Binder design against a DUF4892 domain-containing protein

The target was a DUF4892 domain-containing protein from Gammaproteobacteria, possibly a single domain of the full protein. Its site spanned helices, strands and loops, mixing charged, polar and hydrophobic side chains.

Target sequence: MHLPTSAFLCFVLGASCAVAEALPPSAYFASMSEYVHLQEIDREAGKGVRDHLIPLGAIEKVRGVWAPRDRERLTGSLESVTWRVLDGYTSEEMVQELDDRLADNDGANLQFRCEARACGSSVQWANKIFGERLLYGTESSQRYRVYALEHDGASYRVLIYGSARSSDRQYLHAEALKITP

Starting design, a 70-residue minibinder: RRRRGRRSRRERRRQDLANLLEDMREFFEVARENPERAAGYIAQLERMLADGDSPEVVSDFLYDAMLALQ

Folding the sequences together gives this model.
Amino acid sequence: MHLPTSAFLCFVLGASCAVAEALPPSAYFASMSEYVHLQEIDREAGKGVRDHLIPLGAIEKVRGVWAPRDRERLTGSLESVTWRVLDGYTSEEMVQELDDRLADNDGANLQFRCEARACGSSVQWANKIFGERLLYGTESSQRYRVYALEHDGASYRVLIYGSARSSDRQYLHAEALKITP
Amino acid sequence: RRRRGRRSRRERRRQDLANLLEDMREFFEVARENPERAAGYIAQLERMLADGDSPEVVSDFLYDAMLALQ
């Protein structure tokens, strides 16, 4: 019949649209950059990498060498973004925000996580894993997540790392590696 | 009015000092494992504190020192 359908249209559209689409990693990163309390301070997109290190464990020193306890080395196209967290928000809150979004994606599977001192040396995370001095923070501030994500037939690894050195030096770093078969 | 301005300079300085003390504690844990190698870094830290270097400058020094000692 010809009843008004605006509420029914939202219901039908919501059911149809929400079921089909998970986002690619770049869309999650772009959504984080829309927050006024996140300032994008570094970005690299579409960089070809070989044997890129994906930590799947805490960083430890074994026989004089610092390395993640478990890891992958993968080849592909790398996107990375570093944000400074502003306005009294913390790096921990921003890690949780991005983590929550990834965890809602049915194509995303958490591979490893660690918190604080369980992640290992923060100096070595900043230096050895990311090569980014700004990411040096207290060991207690560390928050790390790594996901395997499938989207539109492509396989990704998505890394999230948060750290803080002071109330005004709060950082979020994220990487997405689109894996070359 | 900004809420960050309302949270005083004193409160922000206290938080930064607390974080620096955590950095120093972590540094001395590393230094105890390497006492002979750490002596020069400890002397420099003492000079920087006596000179009144900012928490940020001291923390940057501690990063380099811990990297060298680990």

The binder began with its first and third helices against the target. Each round applied one or more swaps to the best design so far and was compared with it. All structures and outcomes came from computer prediction, and none was measured in an assay.

1. The opening round tried E26L/Y63E. The binder's Glu26 had hydrogen-bonded to the backbone of target Glu139, close to its like charge, while Tyr63 in the third helix lay against target Val123, Arg133 and Tyr136. Predicted affinity decreased sharply, and the model could not place the binder reliably. Replacing a well-packed ring with a charge may have been costly, but the swaps could not be judged separately.

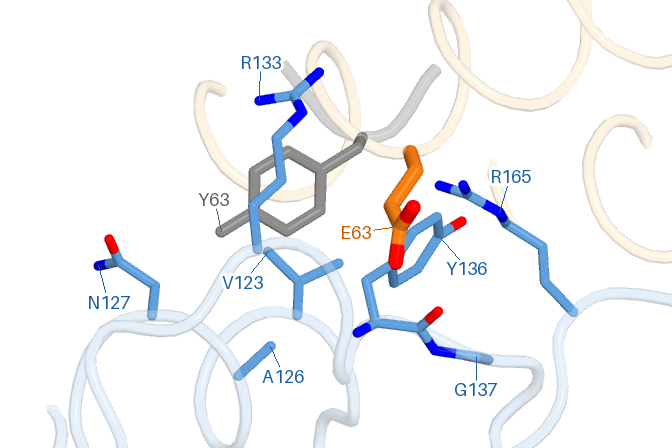
Y63E laid onto the earlier pose near target Val123, Arg133 and Tyr136, with the old side chain gray, the new one orange and target residues blue. These views use one predicted model apiece and draw its polar contacts as dashes; only those that persist from model to model count as bonds in the text.

2. R4F/R6P replaced arginines in the binder's N-terminal loop, neither of which had held a steady contact. Predicted affinity increased, and this became the best design so far. The backbone of Phe4 hydrogen-bonded to target Glu93, Pro6 rested on target Tyr89, and binder Glu56 gained a salt bridge to target Arg169. Together the swaps seemed to anchor a loose loop.

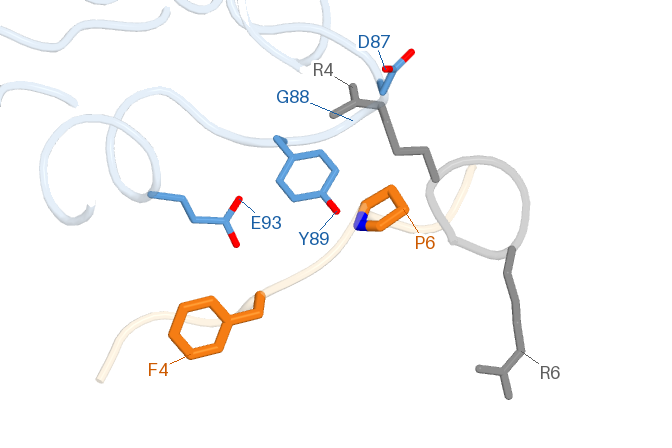
R4F/R6P near target Gly88, Tyr89 and Glu93, with the old binder laid onto the new pose.

3. In R2H/Y63W, the binder gave up Arg2, which had formed a salt bridge with target Glu92 near the like charge of Arg143, and Tyr63, which packed against target Val123, Arg133 and Tyr136. The result was a large decrease in predicted affinity, with no trustworthy pose. The lost charge, the bulkier ring or both could have been responsible.

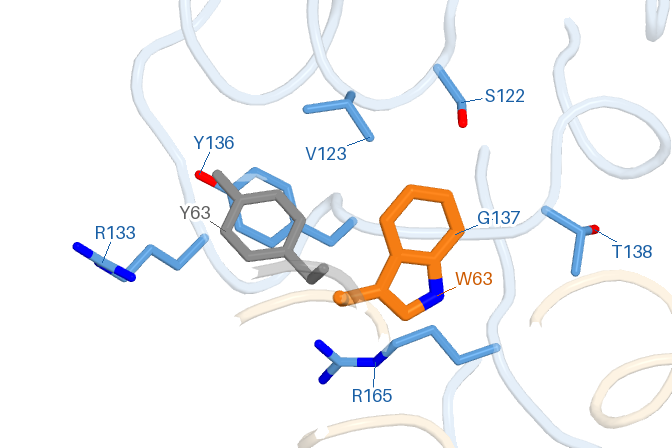
Y63W beside target Val123, Arg133 and Tyr136.

4. Y63F removed only the hydroxyl from the binder ring lying on target Val123, Arg133 and Tyr136. Predicted affinity decreased steeply. Phenylalanine kept those neighbours, but hydrogen bonds vanished from binder Phe4 to target Glu93, binder Asp23 to target Tyr136, and binder Asp60 to target Arg133. The ring's own contacts did not explain the loss.

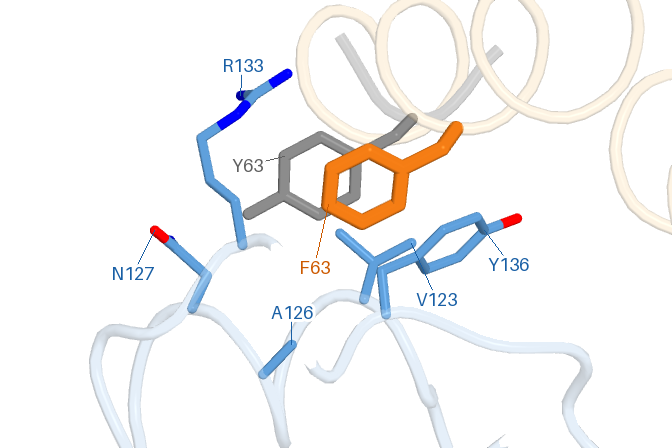
Y63F beside target Val123, Arg133 and Tyr136.

5. N19G stripped the side chain from a first-helix position that had packed against target Thr138 and Arg165. Predicted affinity decreased. Glycine hardly reached either residue, and binder Phe4 lost its backbone bond to target Glu93. The swap probably left a gap, and glycine also tends to destabilize helices.

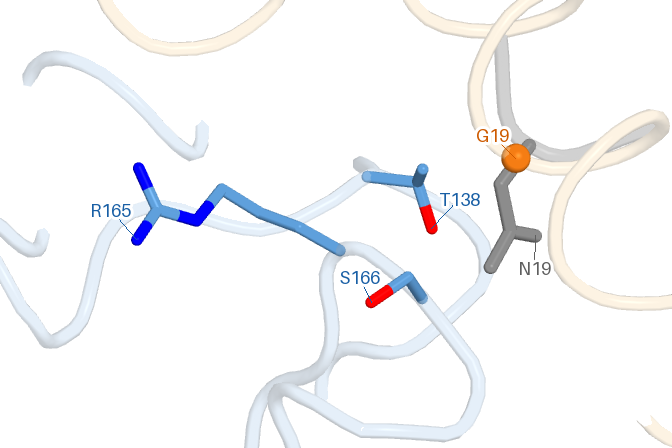
N19G near target Thr138 and Arg165.

6. Next came F4V/E22D. The binder's Phe4 had made a backbone hydrogen bond to target Glu93, and its Glu22 had touched target Thr138 and hydrogen-bonded to Ser140. A large decrease in predicted affinity followed. Val4 lay on target Tyr89 instead, Asp22 still bonded to the backbone of target Glu139 and Ser140, and binder Glu26 lost its bond to Glu139. Shorter side chains may have fitted less well, though neither swap was tested alone.

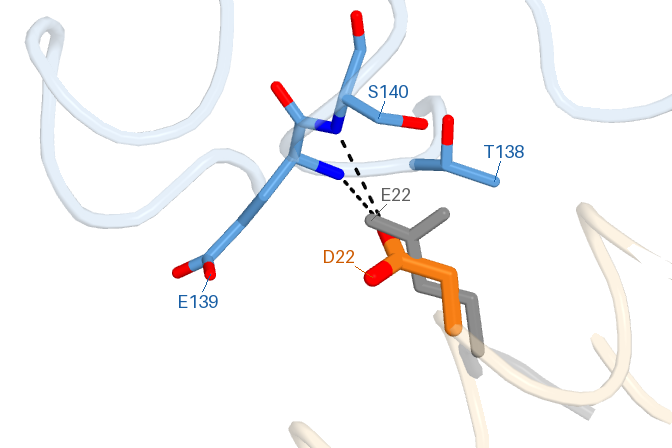
E22D beside target Thr138, Glu139 and Ser140.

7. E26R reversed the charge of the binder glutamate that had packed on target Glu139 and bonded to its backbone. Predicted affinity increased, and the swap was carried forward. Arg26 formed a salt bridge with Glu139, while binder Glu22 gained a bond to that residue's backbone. Turning repulsion into attraction apparently outweighed the new like charge with target Arg117.

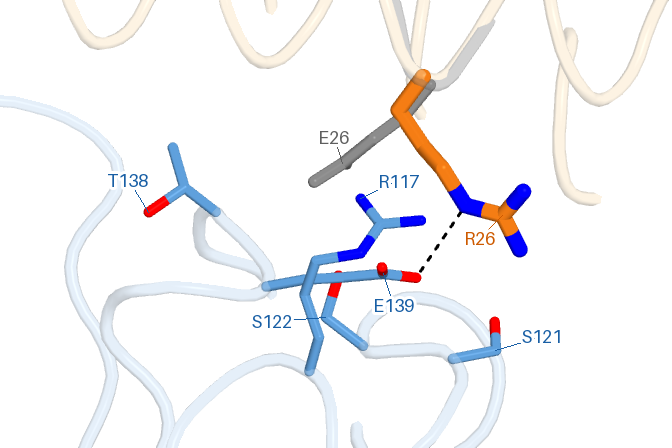
E26R near target Glu139 and Arg117.

8. D16N neutralized a first-helix aspartate that had hydrogen-bonded to both the side chain and backbone of target Ser167. Predicted affinity decreased greatly, and no reliable pose emerged. Asparagine is nearly the same size, so the site probably depended on the carboxylate, a stronger hydrogen-bond acceptor than an amide.

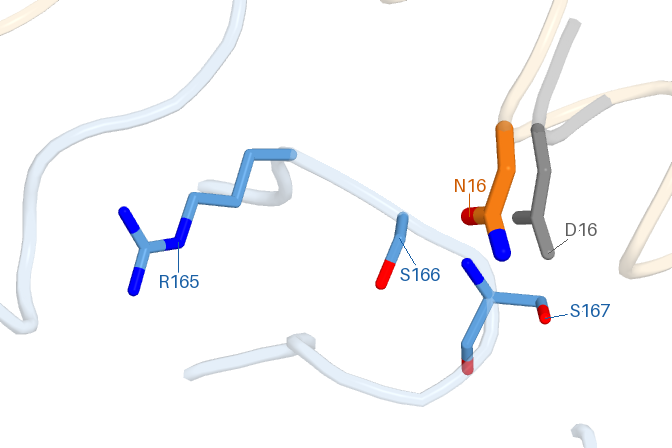
D16N laid onto the earlier pose near target Arg165, Ser166 and Ser167.

9. D16N/M66Y changed the same binder aspartate at target Ser167, along with Met66, which had rested on target Val123. Again predicted affinity decreased heavily and the binder's placement was uncertain. Because D16N alone had done as much, the round showed only that Tyr66 did not rescue it.

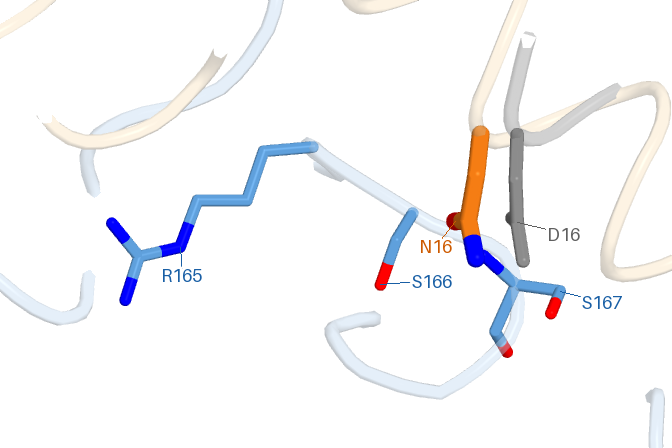
D16N laid onto the earlier pose beside target Arg165, Ser166 and Ser167.

10. F4Y added a hydroxyl to the binder's loop phenylalanine, which by then lay against target Glu93. Predicted affinity increased, making this the best design so far. Tyr4 hydrogen-bonded to target His37 and packed among Tyr89, Glu93, Met94 and Glu97. The hydroxyl likely held the ring in this partly polar pocket, although binder Arg25 also came near the like charge of target Arg117.

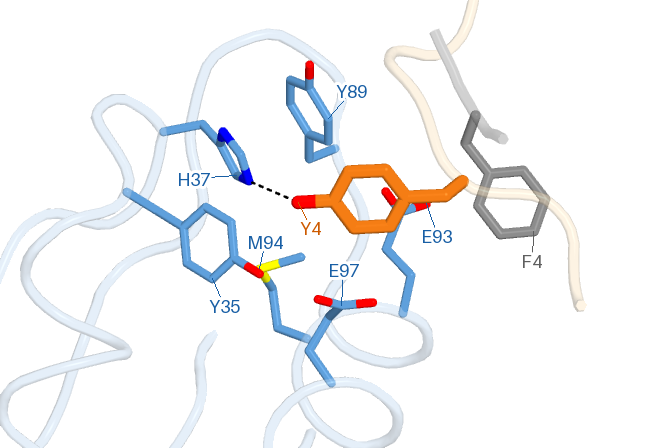
F4Y among target His37, Tyr89, Glu93, Met94 and Glu97.

11. Y4F/Y63F took the hydroxyls from binder Tyr4, bonded to target His37, and binder Tyr63, lying on target Val123, Arg133 and Tyr136. Predicted affinity decreased. Phe63 kept its packing, whereas Phe4 touched only target Glu93. Undoing the previous round's gain was a plausible cause, though the pair did not prove it.

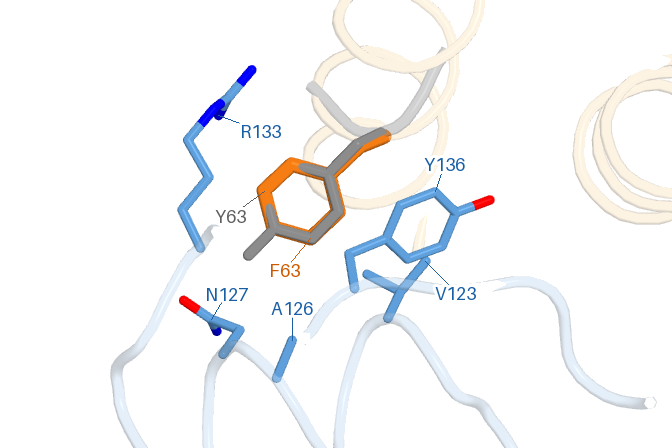
Y63F next to target Val123, Arg133 and Tyr136.

12. Y4F/L67W altered binder Tyr4, in its pocket by target His37, and binder Leu67, which had packed on target Val123 and Asn127. The decrease in predicted affinity was large. Phe4 retained only target Glu93, while Trp67 spread onto target Ala126, Arg133 and Tyr136. The pose shifted, and binder Arg7 lost its salt bridge to target Glu93. A weaker loop anchor and a bulkier helix may both have contributed.

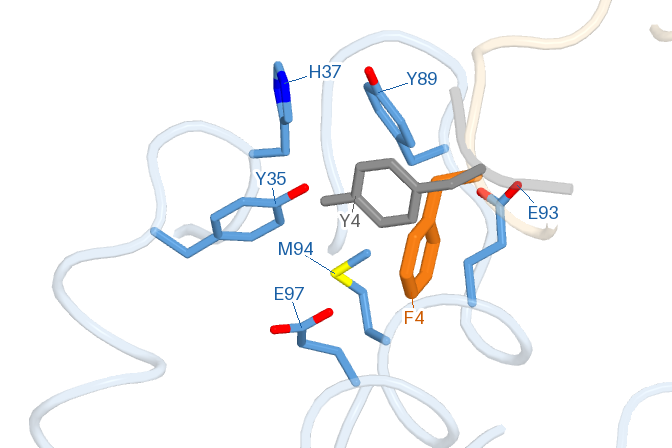
Y4F among target His37, Tyr89, Glu93, Met94 and Glu97.

13. Y63F was tried alone again at the ring against target Val123, Arg133 and Tyr136, now with binder Tyr4 and Arg26 present. Predicted affinity was essentially unchanged, and the swap was not kept. Phe63 made the same contacts, which pointed to Y4F as the cost in round 11. The contrast with round 4 suggested that tolerance for losing this hydroxyl depended on the rest of the interface.

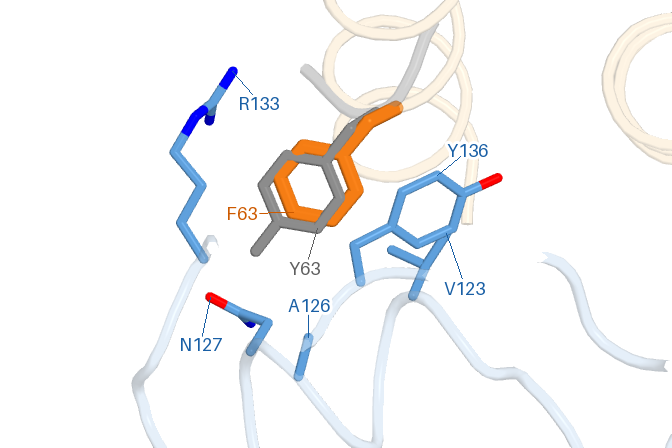
Y63F against target Val123, Arg133 and Tyr136.

14. D60N removed the charge from a third-helix aspartate that had formed salt bridges with target Arg133 and Arg165. Predicted affinity decreased sharply. Asn60 was left with a backbone hydrogen bond to Arg133, and binder Arg7 and Gln15 lost contacts farther away. A neutral amide presumably could not satisfy this positively charged patch.

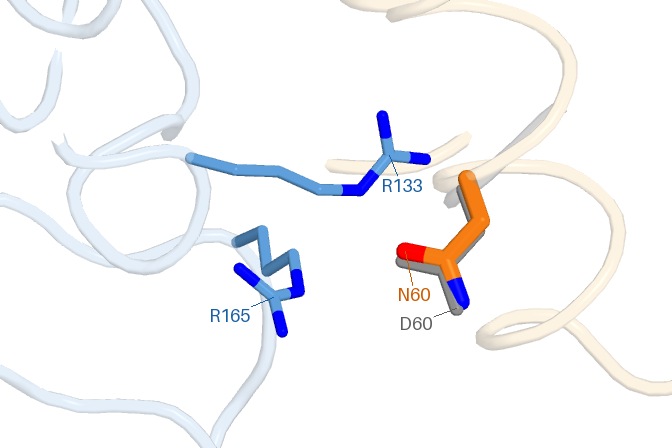
D60N near target Arg133 and Arg165.

15. N19A/L67W changed binder Asn19, which had packed on target Thr138 and Arg165 and bonded to the latter's backbone, and binder Leu67, on target Val123 and Asn127. There was a large decrease in predicted affinity. Trp67 kept the leucine's neighbours, but Ala19 only grazed its own, and binder Tyr4 lost its bond to target His37. A gap at position 19 would fit round 5, although the tryptophan may have shared the blame.

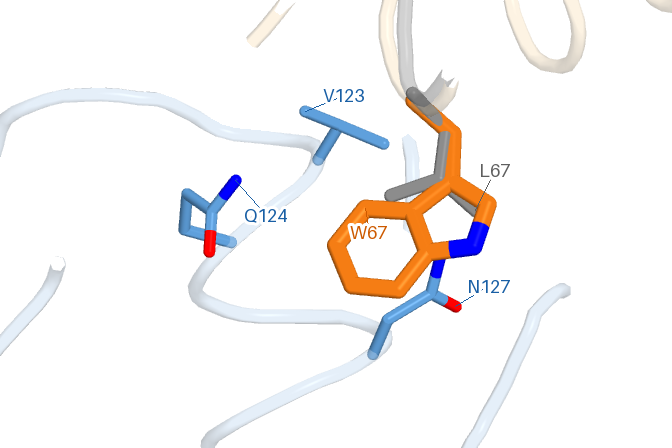
L67W near target Val123, Gln124 and Asn127.

16. L67W alone enlarged the binder leucine that had rested on target Val123 and Asn127. Predicted affinity decreased. Trp67 left Val123 and lay on target Ala126, Asn127, Arg133 and Tyr136. The pose shifted, breaking the links from binder Tyr4 to target His37 and binder Arg7 to target Glu93. The larger ring seemed to gain local contact at the expense of the overall fit.

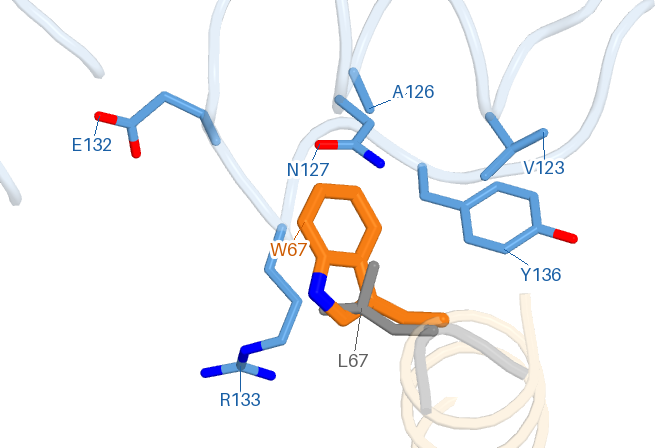
L67W near target Val123, Ala126, Asn127, Arg133 and Tyr136, with the old binder laid onto the new pose.

17. R2M replaced the binder's loop arginine that now packed on and hydrogen-bonded to target Gln96. A decrease in predicted affinity resulted. Met2 found no lasting contact, and binder Tyr4 lost touch with target His37 and Glu97. Lacking a side-chain hydrogen-bond donor, methionine probably let the end of the loop loosen.

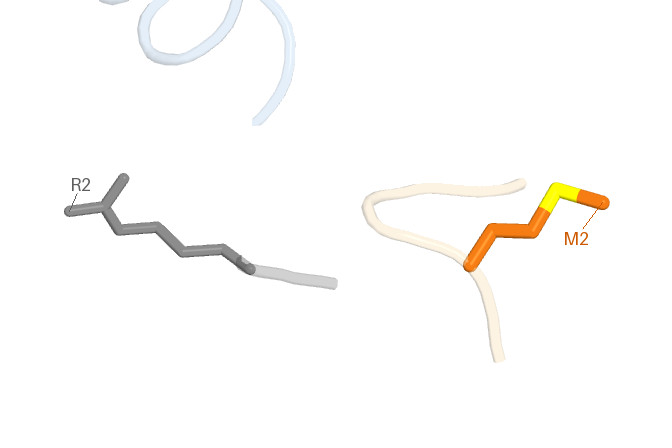
R2M with the old binder laid onto the new pose, and no target residue close enough to be drawn.

18. P6R restored the starting arginine in place of the binder proline lying on target Gly88 and Tyr89. Predicted affinity decreased steeply. Arg6 made no stable contact, and its neighbours suffered too: binder Arg2 left target Gln96, Tyr4 lost its bond to target His37, and Arg7 lost its backbone bond with target Gly88. Proline's rigid ring had likely shaped the whole loop for the site.

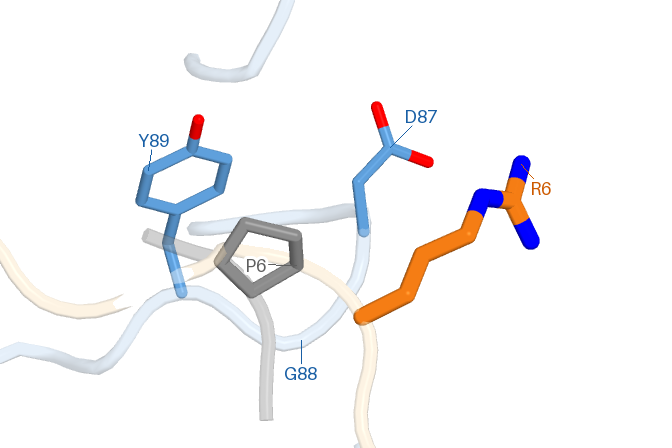
P6R near target Asp87, Gly88 and Tyr89.

The best design overall came from round 10 and carried R4Y/R6P/E26R relative to the start. Its predicted affinity was far higher, and its interface was modelled with confidence.

Final design: RRRYGPRSRRERRRQDLANLLEDMRRFFEVARENPERAAGYIAQLERMLADGDSPEVVSDFLYDAMLALQ

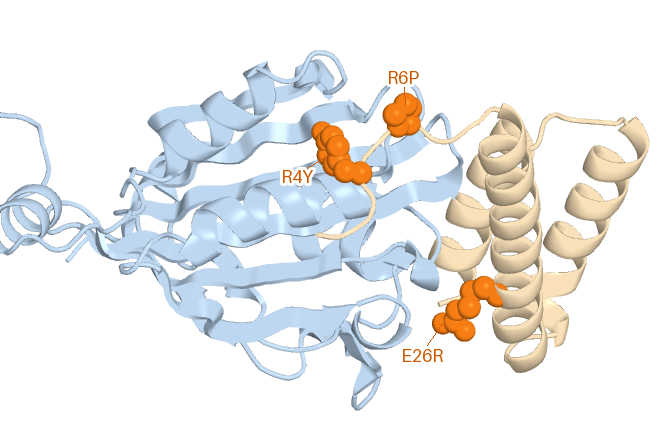
The whole final complex, with the target pale blue, the binder pale orange and the side chains that differ from the start as orange spheres.

For this target, the predictions favored an anchored N-terminal loop. In the binder, that meant Arg2 at target Gln96, Tyr4 reaching target His37, and a rigid Pro6 on target Gly88 and Tyr89. Along the first helix they favored the Asp16 carboxylate at target Ser167, Asn19 filling the space by target Thr138 and Arg165, and a positive Arg26 opposite target Glu139. Binder Glu22 bonded to target Ser140, though its importance was not isolated.

On the third helix, the predictions favored a negative Asp60 at target Arg133 and Arg165, a moderately sized Leu67 on target Val123 and Asn127, and an aromatic ring at position 63. Tyrosine was the safer ring, since phenylalanine matched it only in the improved design. They disfavored neutralizing binder Asp16 or Asp60, shrinking Asn19, enlarging Leu67 to tryptophan, and giving up the loop's Arg2, Tyr4 hydroxyl or Pro6.